Engineer: The target is the ACT domain of Escherichia coli GTP pyrophosphokinase: VVRVVANDRSGLLRDITTILANEKVNVLGVASRSDTKQQLATIDMTIEIYNLQVLGRVLGKLNQVPDVIDARRLHG

The starting antibody Fv, numbered sequentially along each chain, is: VH: EVQLVQSGAEVKKPGSSVKVSCKASGGTFNNYTFSWVRQAPGQGLEWMGGIIPLIDVANYAQKFQGRVTITADESTSTAYMELSSLRSEDTAVYYCARGELTRSRDSHGLMSWGQGTLVTVSS VL: NFMLTQPHSVSESPGKTVTISCTRSSGSIDDDYVYWYQQRPGSAPTTVIYRNSERPSGVPDRFSGSIDSSSNSASLTISGLKTEDEADYYCQSYDWSTQYVVFGGGTKLTVL

Predicted structure:
Amino acid sequence: VVRVVANDRSGLLRDITTILANEKVNVLGVASRSDTKQQLATIDMTIEIYNLQVLGRVLGKLNQVPDVIDARRLHG
Amino acid sequence: EVQLVQSGAEVKKPGSSVKVSCKASGGTFNNYTFSWVRQAPGQGLEWMGGIIPLIDVANYAQKFQGRVTITADESTSTAYMELSSLRSEDTAVYYCARGELTRSRDSHGLMSWGQGTLVTVSS
Amino acid sequence: NFMLTQPHSVSESPGKTVTISCTRSSGSIDDDYVYWYQQRPGSAPTTVIYRNSERPSGVPDRFSGSIDSSSNSASLTISGLKTEDEADYYCQSYDWSTQYVVFGGGTKLTVL
Repeated sequence: VVRVVANDRSGLLRDITTILANEKVNVLGVASRSDTKQQLATIDMTIEIYNLQVLGRVLGKLNQVPDVIDARRLHG
Repeated sequence: EVQLVQSGAEVKKPGSSVKVSCKASGGTFNNYTFSWVRQAPGQGLEWMGGIIPLIDVANYAQKFQGRVTITADESTSTAYMELSSLRSEDTAVYYCARGELTRSRDSHGLMSWGQGTLVTVSS
Repeated sequence: NFMLTQPHSVSESPGKTVTISCTRSSGSIDDDYVYWYQQRPGSAPTTVIYRNSERPSGVPDRFSGSIDSSSNSASLTISGLKTEDEADYYCQSYDWSTQYVVFGGGTKLTVL
């Protein structure tokens, strides 16, 4: 599971999912939630990755998206 | 302007399957989500599931898990819902609806609706 | 894993104001946005409120949406009622834990 924590903004989810689509990663699930008072978003994505180099590249690209605070792998 | 045009009414026998199509116009197909919502006669709206075509991720309500398949085809701008093992209680109007990938949570709201497809299951 | 509860029906006279409630049974109404749909008899639903209180283009400003965190509810308010407002109204939110869209049971508005 990859977790993205970001300042929520227009186009956020589209930017994040575009990265996954361009990397041709197999996505098994997406769940998102918001703290509407703080305008923060948490997006959890369940992905199949068999190569740590691909995982590192995806996390690097996700961390470069504007308004993303952190993108990291969760244990699981 | 967004338009969602669904396939025509169908009459089916119990035990068979139905596949309903939803052709979208307006905007870029992969920028949206699509949901399927049904309404039995005299009843409320019931969410069946939805899909994010860009990453090919579908999610299904527990009630329909194992009987419903939701797919999307970008090349034809069409979303599909197939319901198998039909029973008389599956008689309903089936709606497709479109959501947007603009904020983390907007993907859950339904902004545009198709005209509905009546599926009648009778022996 | 929550329900959205709406009154089964409401009625009011033309020109008056009606409020339709949508109460969330568990968790917080603030956990995601609430949407409101209008369905006239024989027609597909249309969206009248999105993201709690925003109106899509073409929806009259007499339609408004609000959230009351203390009662864990959302409300649709229609002022200056017209006979054309007679319809079923549904609220909708999202359950993060199950990843399901949740609809309220619907409210039949009669304009007398």

Analyst: Every structure and outcome here comes from computational prediction, not from measurement.

Engineer: What does light Tyr33Ser do in CDR-L1?

Analyst: It ranks far better and becomes the parent sequence. Neither side chain holds a steady target contact, so the effect is probably indirect. Heavy Thr102 and Arg103 gain hydrogen bonds to the target backbone at Gly11, Leu13 and Asp8, while light Trp96 loses much of its packing.

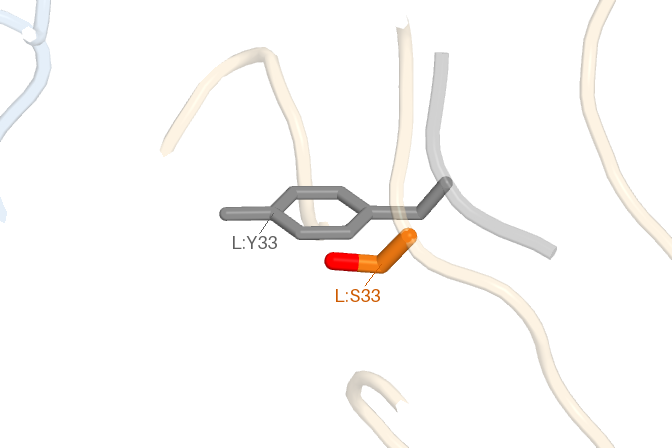
Light Tyr33Ser, with the old side chain gray and the new orange; target residues, otherwise blue, are too distant to appear. Each close-up shows one of several predicted models, with close polar atoms joined by dashes; some don't hold up in repeat predictions, and the text doesn't count them.

Engineer: How about heavy Leu54Trp + Thr102Leu + Arg103Asn + light Gln99Val?

Analyst: That mutant ranks far worse. In the parent sequence, heavy Leu54 rests on a target helix, heavy Thr102 and Arg103 hold the target's Asp8 to Leu13 stretch, and light Gln99 meets target Ala31. The mutant cannot be placed reliably, so no single mutation can be blamed.

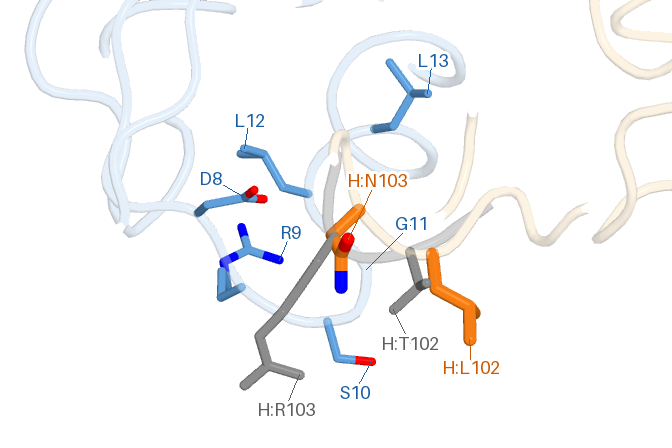
Heavy Arg103Asn + Thr102Leu beside target Asp8 through Leu13.

Engineer: And heavy Val57Thr + Thr102Glu + Ser104Ala + light Trp96Phe?

Analyst: It is predicted to bind slightly more tightly, and all four mutations carry forward. Heavy Thr57 keeps valine's packing and adds a hydrogen bond to the backbone of target Val27. Heavy Glu102 retains the backbone bonds, adding a hydrogen bond to target Ser10 and a salt bridge to Arg14. Heavy Ala104 gives up bonds to target Ser32 and Ser34. Light Phe96 covers target Ala31, Ser32, Arg33 and Asp44, where tryptophan reaches only Arg33. This comparison cannot divide the credit.

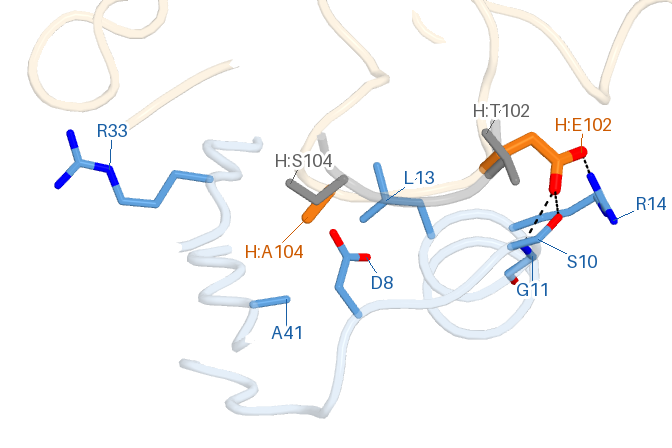
Heavy Thr102Glu + Ser104Ala with target residues including Asp8, Ser10 and Arg14.

Engineer: What happens with heavy Leu101Thr + Arg103Tyr + light Asp30Leu + Asp31His?

Analyst: The combination is predicted to be damaging. Light Asp30 and Asp31 form salt bridges with target Lys37 and Arg33, and both disappear. Heavy Thr101 also lacks leucine's packing against target Arg14, although heavy Tyr103 still lies along the target loop. Lost charge pairing and packing plausibly both contribute.

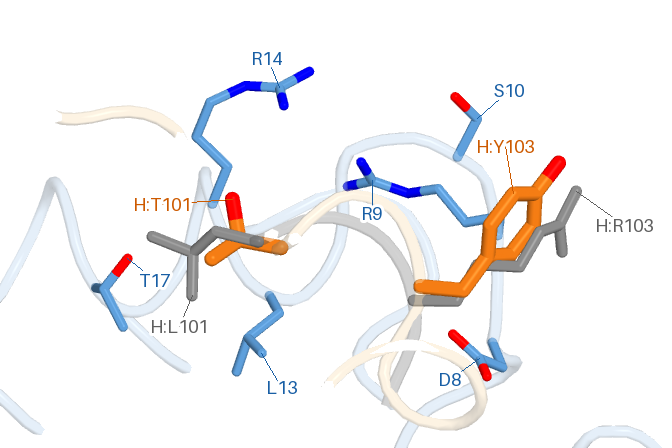
Heavy Arg103Tyr + Leu101Thr near target Asp8, Arg9, Ser10, Leu13 and Arg14.

Engineer: What about light Gln99Met in CDR-L3?

Analyst: It ranks about the same, so glutamine stays. Methionine extends the contact from target Ala31 to Gly29 and Val30, but covering more of this strand brings no evident benefit.

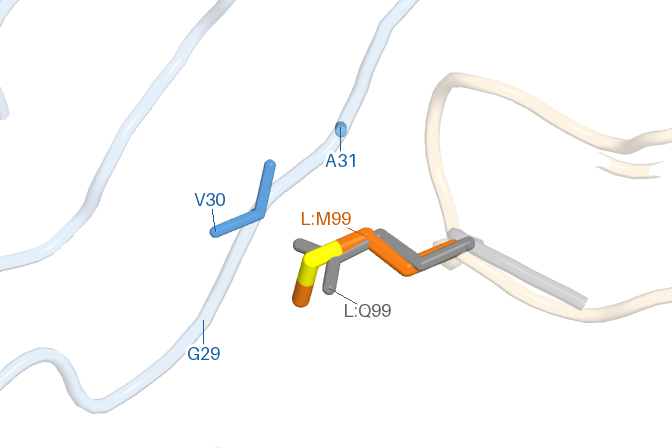
Light Gln99Met beside target Gly29, Val30 and Ala31.

Engineer: How does heavy Leu54Phe fare in CDR-H2?

Analyst: Binding is predicted to be slightly weaker. Both side chains sit against Thr17, Thr18 and Ala21 of the target helix, so the ring finds no new partner, and heavy Leu101 loses its packing with target Arg14. Leucine may simply fit this surface better than an aromatic.

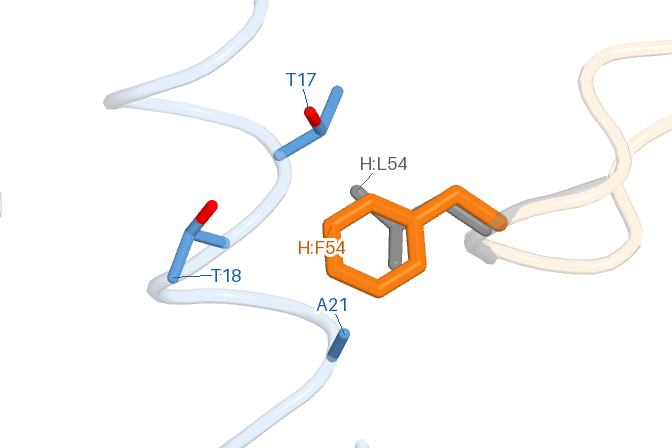
Heavy Leu54Phe against target Thr17, Thr18 and Ala21.

Engineer: And heavy His108Thr in CDR-H3?

Analyst: It is predicted to be tolerated, with no gain, and is not kept. Histidine's hydrogen bonds to target Ser32 give way to a glancing contact. Heavy Ala104 picks up a backbone bond to that same serine, which may compensate.

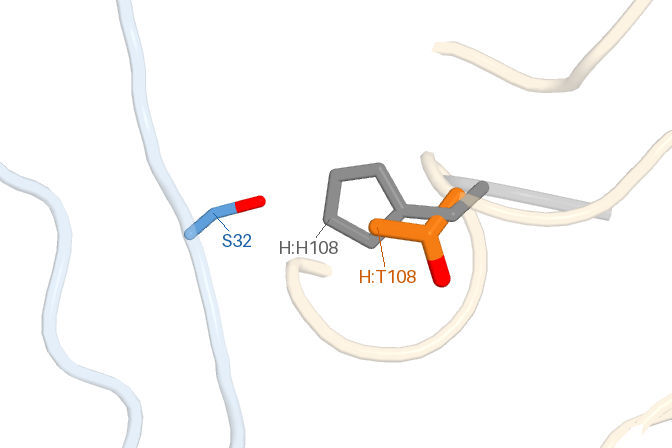
Heavy His108Thr next to target Ser32.

Engineer: What comes of heavy Glu102Gly + Ser107Arg + light Phe96Tyr + Gln99Leu?

Analyst: This mutant is predicted to bind far more weakly. Heavy Gly102 keeps backbone bonds to target Leu12 and Leu13 but loses the links to Ser10, Gly11 and Arg14. Heavy Arg107 reaches target Leu13 and Val30, while heavy positions 107 and 108 both stop bonding to target Ser32. Light Tyr96 hydrogen bonds to target Asp44, and light Leu99 still meets target Ala31. The polar losses may outweigh the additions, though no mutation is isolated.

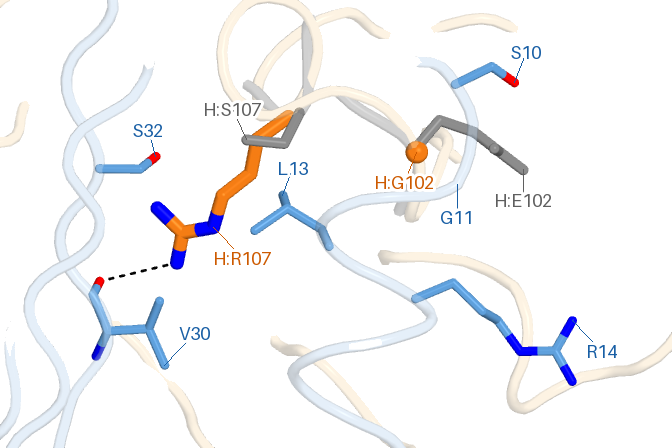
Heavy Glu102Gly + Ser107Arg with target Ser10, Leu13, Arg14, Val30 and Ser32.

Engineer: What does the reversion heavy Ala104Ser do alone?

Analyst: It ranks worse, so alanine stays. Serine restores hydrogen bonds to target Ser32 and Ser34 and adds one to the Arg33 backbone, but light Asp31 and Phe96 lose packing against target Arg33 and Asp44, respectively. With target Leu13, Ala41 and Ile43 nearby, stripping water from a hydroxyl may cost more than its bonds repay.

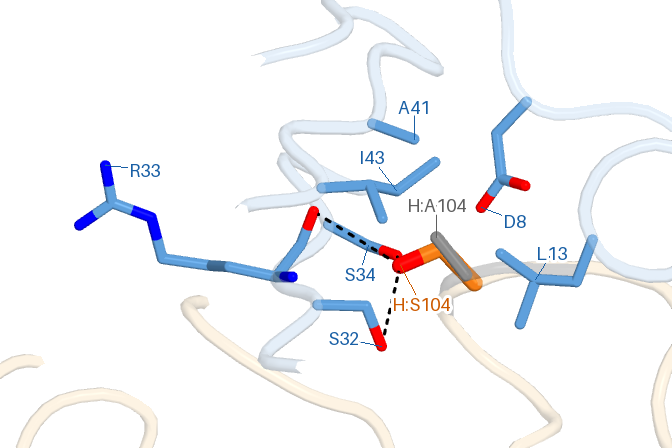
Heavy Ala104Ser among target Asp8, Ser32, Ser34, Ala41 and Ile43.

Engineer: How about heavy Ile55Asn + Glu102Tyr + Ala104Tyr + light Phe96Gln?

Analyst: Together they are predicted to be severely damaging. No dependable binding arrangement emerges, leaving only the old contacts as clues. Heavy Ile55, against target Thr17, Ala21 and Val27, turns polar, as does light Phe96. The tyrosines remove the charge paired with target Arg14 and may crowd the heavy loop.

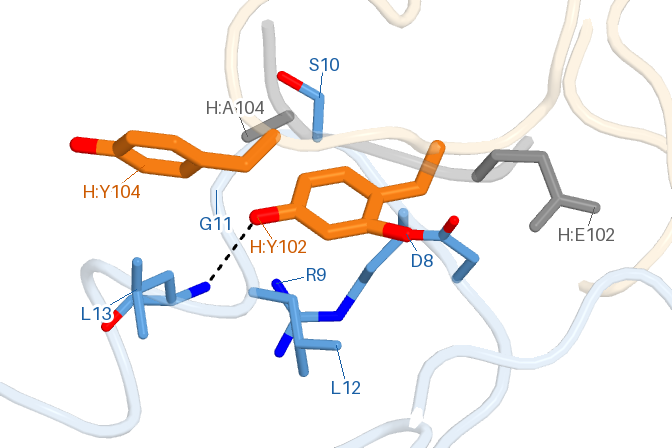
Heavy Glu102Tyr + Ala104Tyr near target Asp8 through Leu13, with the old binder overlaid on the new pose.

Engineer: And light Asp31Asn?

Analyst: The ranking is essentially unchanged, and the parent sequence stands. Asparagine loses the salt bridge to target Arg33 and only grazes Arg33 and Ser34, while heavy Ala104 gains contact with that arginine. This bridge appears dispensable by itself.

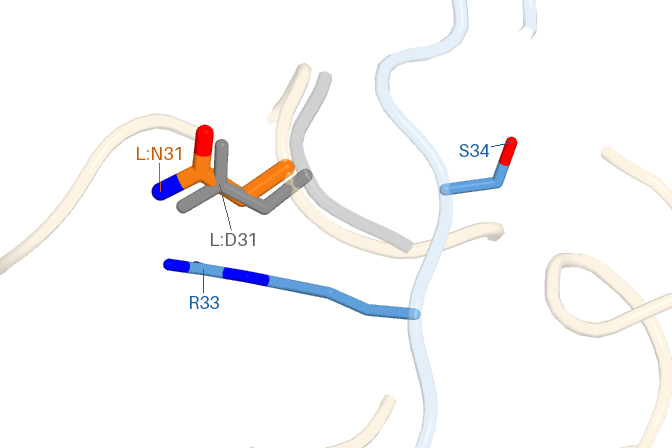
Light Asp31Asn beside target Arg33 and Ser34.

Engineer: What about heavy Thr57Val + Ala104Glu + Ser107Asn + light Asp32Trp?

Analyst: It ranks far worse. Heavy Val57 loses the hydrogen bond to target Val27, and heavy Asn107 trades a bond to target Ser32 for contact with Leu13. Heavy Glu104 bonds to target Ser32 but brings a charge against Ala41 and near Asp8, which may be costly. Light Trp32 adds packing against target Arg33 and Ser34. The individual effects remain unresolved.

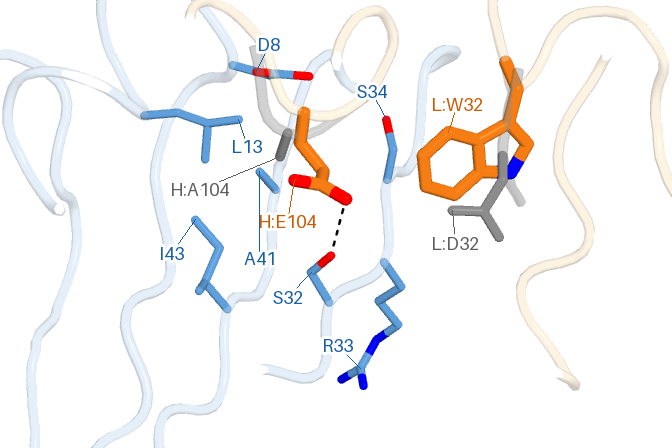
Heavy Ala104Glu + light Asp32Trp with target Asp8, Ser32, Arg33, Ser34 and Ala41.

Engineer: How does heavy Arg103Ala fare?

Analyst: It is predicted to be tolerated, ranking level with the parent sequence, and is not kept. Alanine still touches target Arg9 but leaves Ser10, while heavy Arg105 gains a salt bridge to target Asp8. The long side chain seems unnecessary.

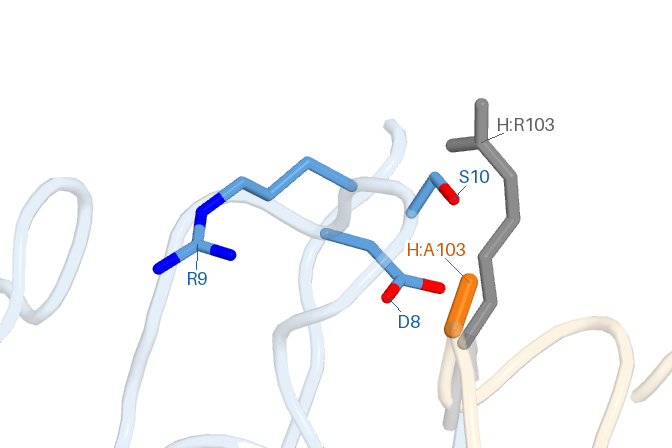
Heavy Arg103Ala beside target Asp8, Arg9 and Ser10.

Engineer: And heavy Arg103Ser?

Analyst: This one is predicted to be slightly advantageous and is kept. Serine only brushes the target from Asp8 to Leu13. Heavy Leu101 gains a backbone bond to target Arg14, and heavy Ala104 gains one to target Ser32 plus contact with Ile43, though heavy Ser107 loses its bond. A small polar residue may help its neighbors settle; size alone is no explanation, since alanine brings no gain.

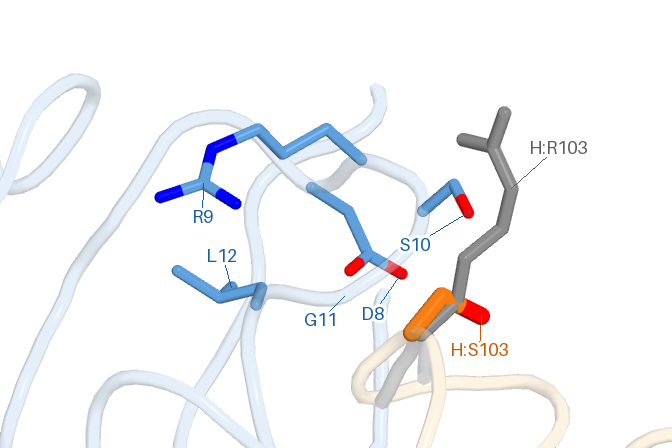
Heavy Arg103Ser alongside target Asp8 through Leu12.

Engineer: Which design ranks best overall?

Analyst: The one carrying heavy Val57Thr + Thr102Glu + Arg103Ser + Ser104Ala + light Tyr33Ser + Trp96Phe. It ranks far better than the start, with a confidently predicted interface: VH: EVQLVQSGAEVKKPGSSVKVSCKASGGTFNNYTFSWVRQAPGQGLEWMGGIIPLIDTANYAQKFQGRVTITADESTSTAYMELSSLRSEDTAVYYCARGELESARDSHGLMSWGQGTLVTVSS VL: NFMLTQPHSVSESPGKTVTISCTRSSGSIDDDSVYWYQQRPGSAPTTVIYRNSERPSGVPDRFSGSIDSSSNSASLTISGLKTEDEADYYCQSYDFSTQYVVFGGGTKLTVL

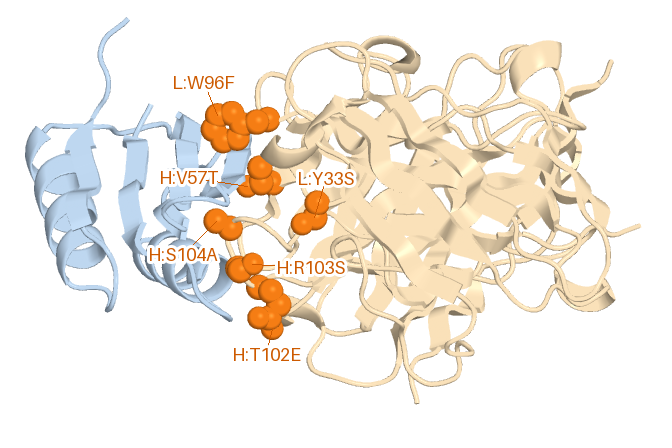
The final complex, with the target pale blue, the binder pale orange and side chains changed from the start as orange spheres.

Engineer: What does this target want from a binder?

Analyst: The predictions favor a CDR-H3 that bonds to the target backbone around Gly11 to Leu13, with heavy Leu101 and an acidic Glu102 meeting target Arg14, followed by small heavy Ser103 and Ala104. They favor aliphatic heavy Leu54 and Ile55 on the target helix, heavy Thr57 at target Val27, and aromatic light Phe96 on the strands, although several of these are judged only in combinations. Serine at light 33 gives the largest gain without steady contact.

Light 31, light 99 and heavy 108 each tolerate a substitution. The predictions disfavor aromatics at heavy 54, polar or bulky residues at heavy 104, and combinations that remove heavy Glu102 or both light Asp30 and Asp31. Extra contacts alone do not ensure tighter predicted binding.